A nanobody against an actinomycete formamidopyrimidine-DNA glycosylase H2TH domain protein

The surface this nanobody covers is mostly one helical face of the target, an H2TH domain protein of the formamidopyrimidine-DNA glycosylase family from Actinomycetes. Arginines and a glutamate sit among methionines and aromatic rings, with loops along the edges. Every structure and outcome here comes from computation, and no binding has been measured.

Target sequence: MVAHLGPDLLGDDWNPHIAAGNLAANSQRPLGETLLDQKVMAGIGNVYCNELCFLSGHLPTTPVGMLADPLRLVMRAREMLWFNRSRLSRCTTGDTRPGRQLWVYGRAGQPCRRCGTLIEYDSTGRRVTYWCPSCQR

Starting nanobody: QVQLQESGGGLVQAGGSLRLSCKASGITVSRSFNTWYRQAPGKERELVALIFRSDSTYTVDSVKGRFTISRDNVQNTVYLEMNNLKPEDTAVYYCNAALFFLPPDYWGQGTQVTVSS

Residues are numbered sequentially along each chain, not by an antibody scheme. Each mutant is built on the best design so far and compared with it.

Mutant 1. When it comes to Tyr58→Ile in CDR2, predicted binding gets worse. The tyrosine lies against the target's Trp14 and Pro16, whereas isoleucine reaches only Pro16, and the binder's Phe52 also loses Trp14. A flat ring probably fits this edge of the site better than a short, branched chain. Tyr58 stays.

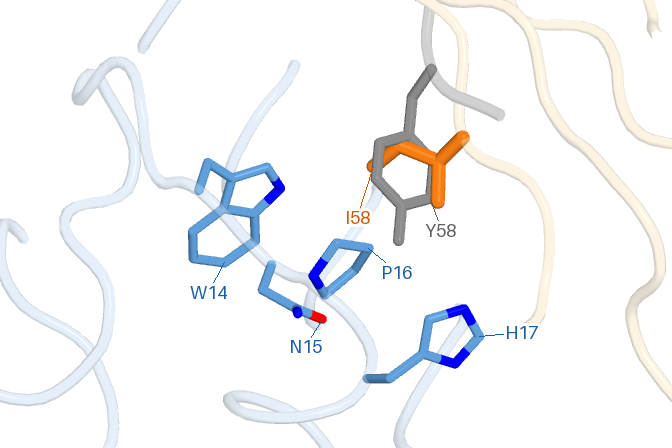
Tyr58→Ile beside target Trp14, Asn15, Pro16 and His17, with the old side chain gray, the new one orange and target residues blue. Only one of the repeated predictions is pictured each time, with dashes for its possible hydrogen bonds; the text follows the consensus of the predictions, so the two can differ.

Mutant 2. Following Phe101→Tyr in CDR3, predicted binding is greatly reduced. The phenylalanine nestles among the target's Arg76, Glu79, Met80, Phe83 and Thr92, and its backbone hydrogen-bonds to Arg76. With tyrosine, the model cannot place the binder reliably. This partly hydrophobic pocket may have no good room for a hydroxyl, and the substitution is dropped.

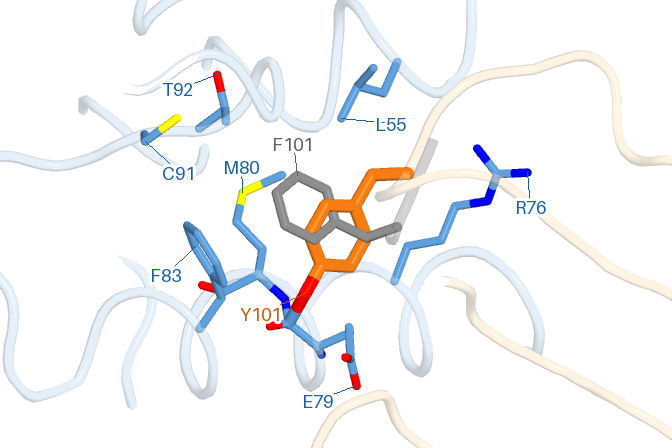
Phe101→Tyr with target residues including Arg76, Glu79, Met80, Phe83 and Thr92.

Mutant 3. With Ser56→Gly in CDR2 and Phe101→Ser in CDR3, predicted affinity worsens sharply. Ser56 only grazes the target's Arg78, while Phe101 fills the pocket just described, and the mutant has no dependable binding arrangement. Losing the ring is the likelier cause, though the two substitutions are not separated. Neither is kept.

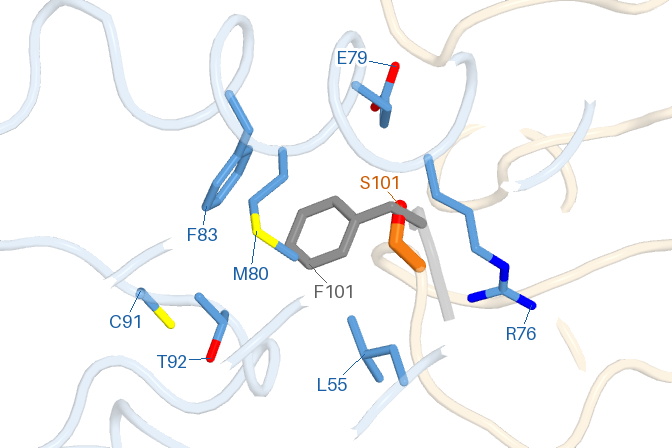
Phe101→Ser with target residues including Arg76, Met80, Phe83 and Thr92.

Mutant 4. Asp105→Asn, applied to CDR3, yields a much looser binder in the prediction. The aspartate forms salt bridges with the target's Arg72 and Arg76, and with asparagine no convincing complex emerges. Since the amide is nearly the same size, the missing negative charge is the natural explanation. Asp105 is retained.

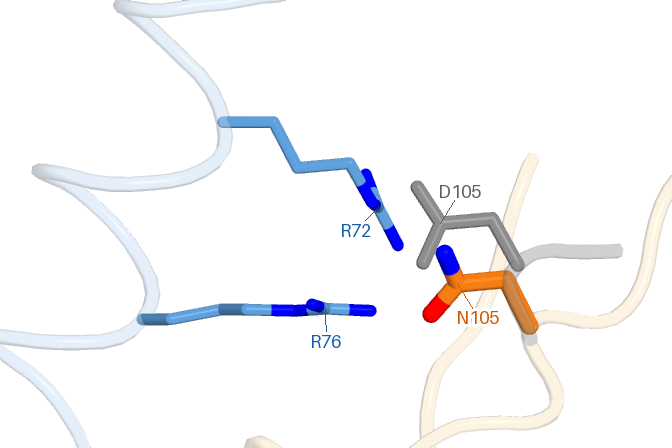
Asp105→Asn beside target Arg72 and Arg76.

Mutant 5. Introduce Arg53→Ser in CDR2 and what you get is an improvement in predicted binding. The arginine rests against the target's Phe83. Serine gives that up but hydrogen-bonds to the target's Glu79 through both backbone and hydroxyl, and the neighbouring binder Ser54 gains a hydrogen bond to target Trp82. A small donor seems to let the loop settle against the carboxylate. This becomes the best design so far.

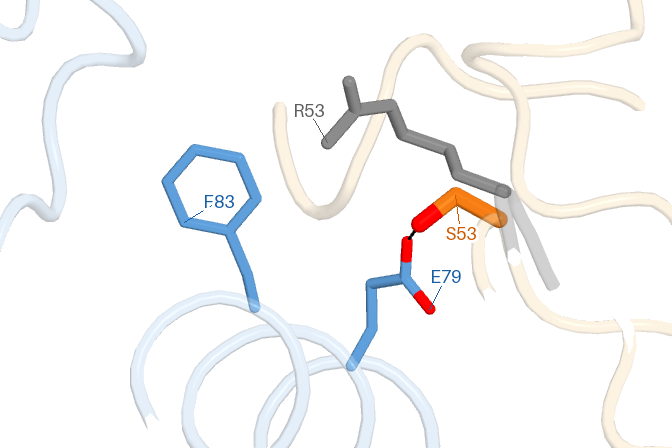
Arg53→Ser beside target Glu79 and Phe83.

Mutant 6. All told, the Leu50→Asp mutant is predicted to bind far more weakly. This CDR2 position touches the target's Met75 with either side chain, but the binder's Phe52 now loses target Trp14. Pressing a carboxylate against methionine probably costs it water without supplying a charged partner. Leu50 stays.

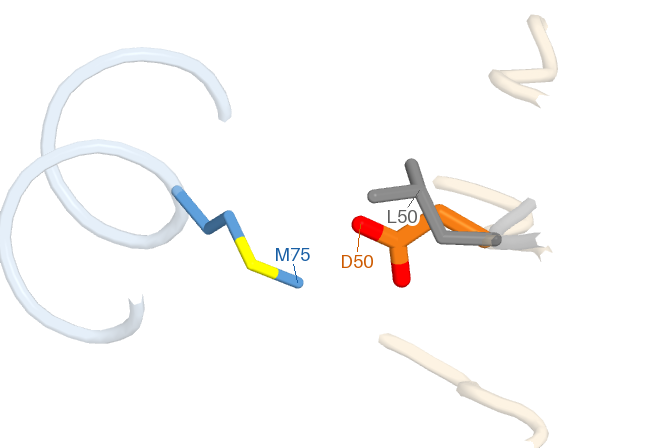
Leu50→Asp beside target Met75.

Mutant 7. When it comes to Ala98→Gly with Asp105→Val, both in CDR3, predicted binding gets much worse. Ala98 brushes the target's Arg72, and glycine makes no lasting contact. Valine leans on Arg72 but cannot form the aspartate's salt bridges. The binder also loses Thr35's hydrogen bond to Arg72, Leu47's contact with Met75 and Phe101's with Phe83. Lost charge would fit mutant 4, although the glycine may contribute. Both are discarded.

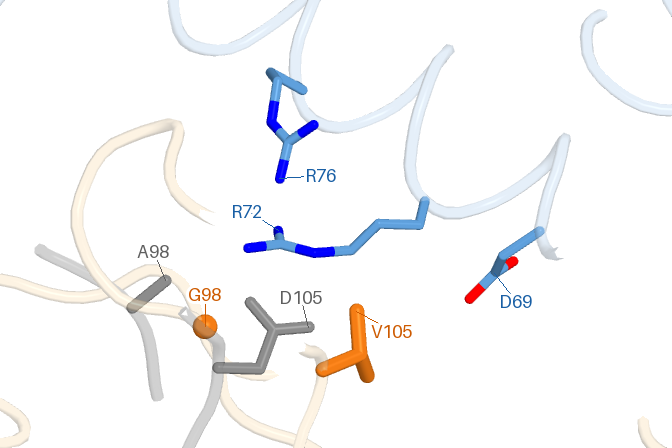
Asp105→Val and Ala98→Gly near target Asp69, Arg72 and Arg76.

Mutant 8. Following Leu50→Phe, predicted binding is reduced. The ring keeps the target's Met75 and reaches on to Trp14 and Pro16, but its binder neighbours give way: Leu47 loses Met75, Tyr58 loses Trp14, and Ser54 loses its hydrogen bond to Trp82. Taken with the aspartate result, this suggests that position 50 suits a hydrophobic side chain of moderate size. Leucine remains.

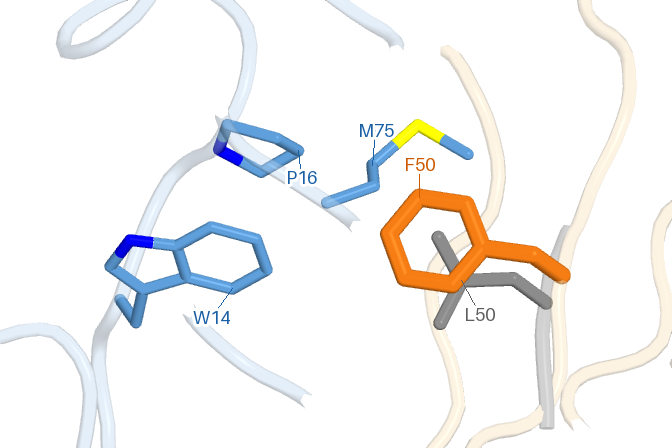
Leu50→Phe beside target Trp14, Pro16 and Met75.

Mutant 9. With Asp105→Gly, predicted affinity worsens sharply. Nothing is left at this position to pair with the target's Arg72 and Arg76, and the binder's placement becomes uncertain. Glycine may also loosen the loop, but what it shares with asparagine and valine is the lack of charge. The aspartate stays.

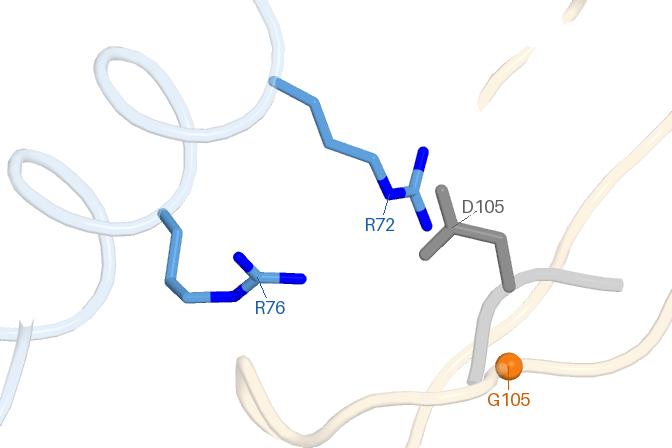
Asp105→Gly beside target Arg72 and Arg76.

Mutant 10. Phe33→Leu in CDR1 and Phe101→Tyr in CDR3, applied together, yield a tighter binder in the prediction. Leu33 keeps the target's Met75 and Glu79 but lets go of Arg72. Meanwhile CDR3 shifts register. Tyr101 moves out onto the target's Thr93 and Gly94, with a backbone hydrogen bond to Arg114, and the binder's Phe100 takes over the pocket of Glu79, Met80, Phe83 and Thr92, along with the backbone bond to Arg76. Elsewhere, binder Phe52 gains Met75 and Tyr58 gains Asn15, while Leu47 loses Met75 and the hydrogen bonds from Thr35 and Ser54 disappear. Asp105 now pairs with Arg72 alone.

The same tyrosine fares badly in mutant 2, which has Phe33 and Arg53, so its effect depends on context. Here the pocket still holds a phenylalanine, which may be why the hydroxyl is tolerated. Leu33 is not tested alone, so the credit belongs to the pair, and both go forward in the best design so far.

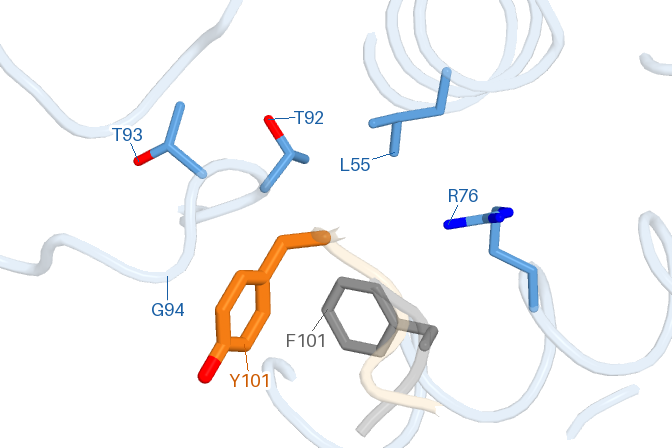
Phe101→Tyr, with the old binder laid onto the new pose, near target Leu55, Arg76, Thr92, Thr93 and Gly94.

Mutant 11. Introduce Ser32→Tyr in CDR1 with Phe100→Asp in CDR3 and you get a steep decline in predicted binding. Ser32 makes only glancing contact with the target's Glu79, whereas Phe100 now occupies the pocket. The model finds no trustworthy fit for the mutant. Aspartate would replace the ring with a negative charge beside Glu79, though the bulky tyrosine could also interfere. Neither is kept.

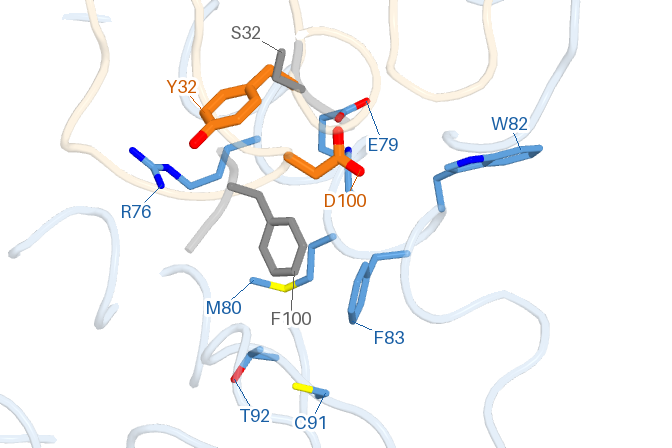
Phe100→Asp and Ser32→Tyr, laid onto the earlier design's pose, near target Arg76, Glu79, Met80, Trp82 and Phe83.

Mutant 12. All told, the mutant with Phe52→Leu in CDR2 and Asp105→Ser in CDR3 is predicted to bind far more weakly. Phe52 spans the target's Trp14, Met75, Arg78 and Glu79, and Asp105 holds the salt bridge to Arg72. With both replaced, the complex is poorly defined. Earlier losses at position 105 could account for this, so the leucine's share is unknown. Both are dropped.

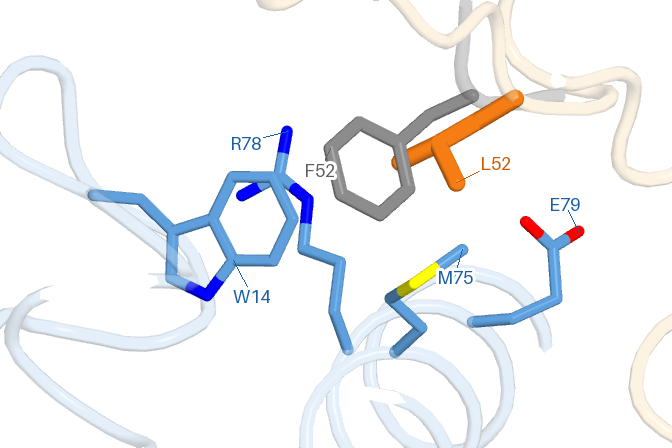
Phe52→Leu among target Trp14, Met75, Arg78 and Glu79.

Mutant 13. When it comes to Tyr58→Phe, predicted binding stays about where it was. Either ring lies against the target's Asn15, Pro16 and His17. Set beside the isoleucine result, this suggests that the ring matters and the hydroxyl adds little. The best design so far keeps its tyrosine.

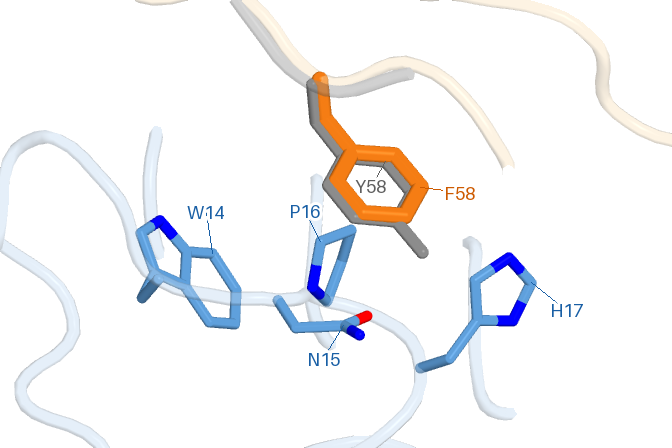
Tyr58→Phe beside target Trp14, Asn15, Pro16 and His17.

Mutant 14. Following Phe52→Leu with Asp105→Thr, predicted binding is greatly reduced. The ring over the target's Trp14 and Met75 and the charge facing Arg72 are again removed together, and no reliable docking results. Threonine, like serine, offers a hydroxyl where a carboxylate seems needed, but the leucine's effect remains entangled with it. Neither is carried forward.

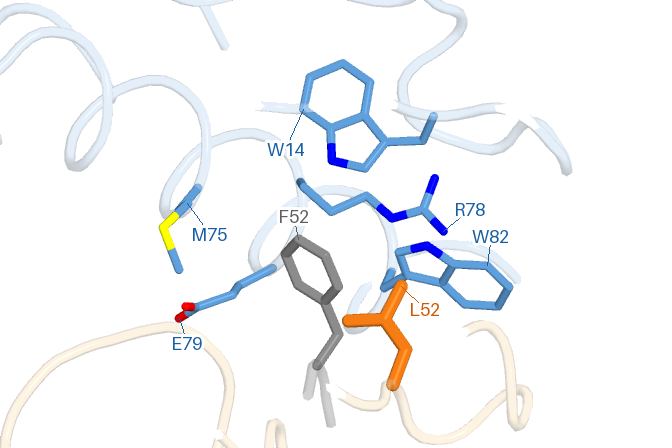
Phe52→Leu with target Trp14, Met75, Arg78, Glu79 and Trp82.

Mutant 15. With Ser54→Ile in CDR2 and Phe100→His in CDR3, predicted affinity worsens sharply. Ser54 sits against the target's Trp82, but isoleucine finds no consistent partner. His100 is out of the pocket and only skims the target's Trp103 and Arg114. The binder shifts, its Tyr101 losing Thr93 and Gly94 and its Pro103 losing Arg114. A smaller, more polar ring may anchor poorly, though the isoleucine could share the blame. Both are discarded.

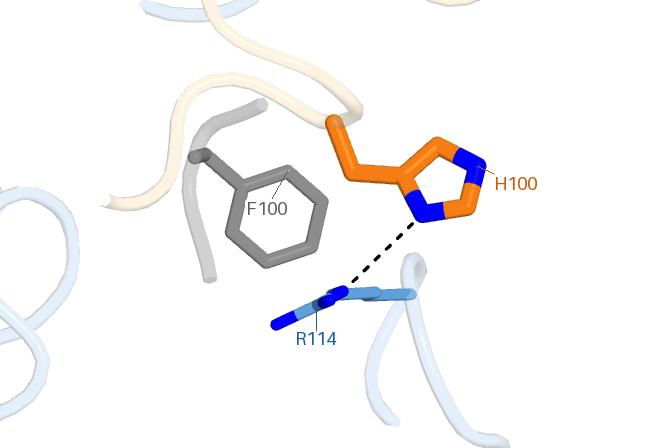
Phe100→His, with the old binder laid onto the new pose, near target Arg114.

Mutant 16. Pro104→Glu, applied to CDR3, yields a tighter binder in the prediction. Neither proline nor glutamate touches the target persistently, so the contacts do not explain the gain. A freer backbone, or more negative charge near an arginine-rich surface, might help, but both are conjecture. The substitution is kept.

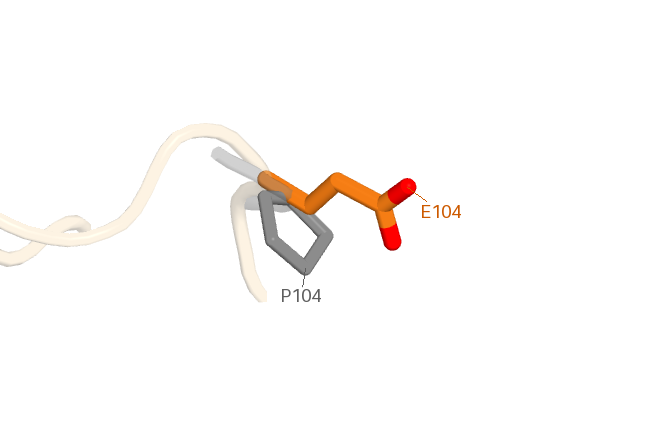
Pro104→Glu, with no target residue close enough to be drawn.

The best design overall carries Phe33→Leu, Arg53→Ser, Phe101→Tyr and Pro104→Glu. It is predicted to bind far better than the starting nanobody, and its interface is modelled with confidence.

Final nanobody: QVQLQESGGGLVQAGGSLRLSCKASGITVSRSLNTWYRQAPGKERELVALIFSSDSTYTVDSVKGRFTISRDNVQNTVYLEMNNLKPEDTAVYYCNAALFYLPEDYWGQGTQVTVSS

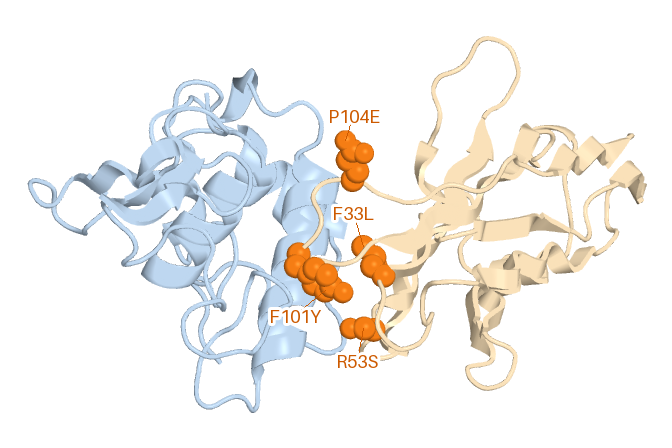
The whole final complex, with the target pale blue, the binder pale orange and the side chains that differ from the start as orange spheres.

Against this target, the predictions favor a CDR3 phenylalanine in the pocket of Glu79, Met80, Phe83 and Thr92, supplied here by position 100, with Tyr101 outside on Thr93 and Gly94. They also favor aspartate at 105 to pair with the target's Arg72, while the backbone of binder residues 100, 102 and 103 hydrogen-bonds to Arg76. Glutamate at 104 is preferred to proline for reasons that remain unclear.

Around the target's Met75, the favored cover is hydrophobic: leucines at 33 and 50 and phenylalanine at 52, although only position 50 is tested on its own. Position 53 does best with a small hydrogen-bond donor for target Glu79, and position 58 with an aromatic ring against target Pro16. The predictions argue against a neutral residue at 105, a polar side chain in the phenylalanine pocket, charge or extra bulk at 50, and a branched aliphatic chain at 58.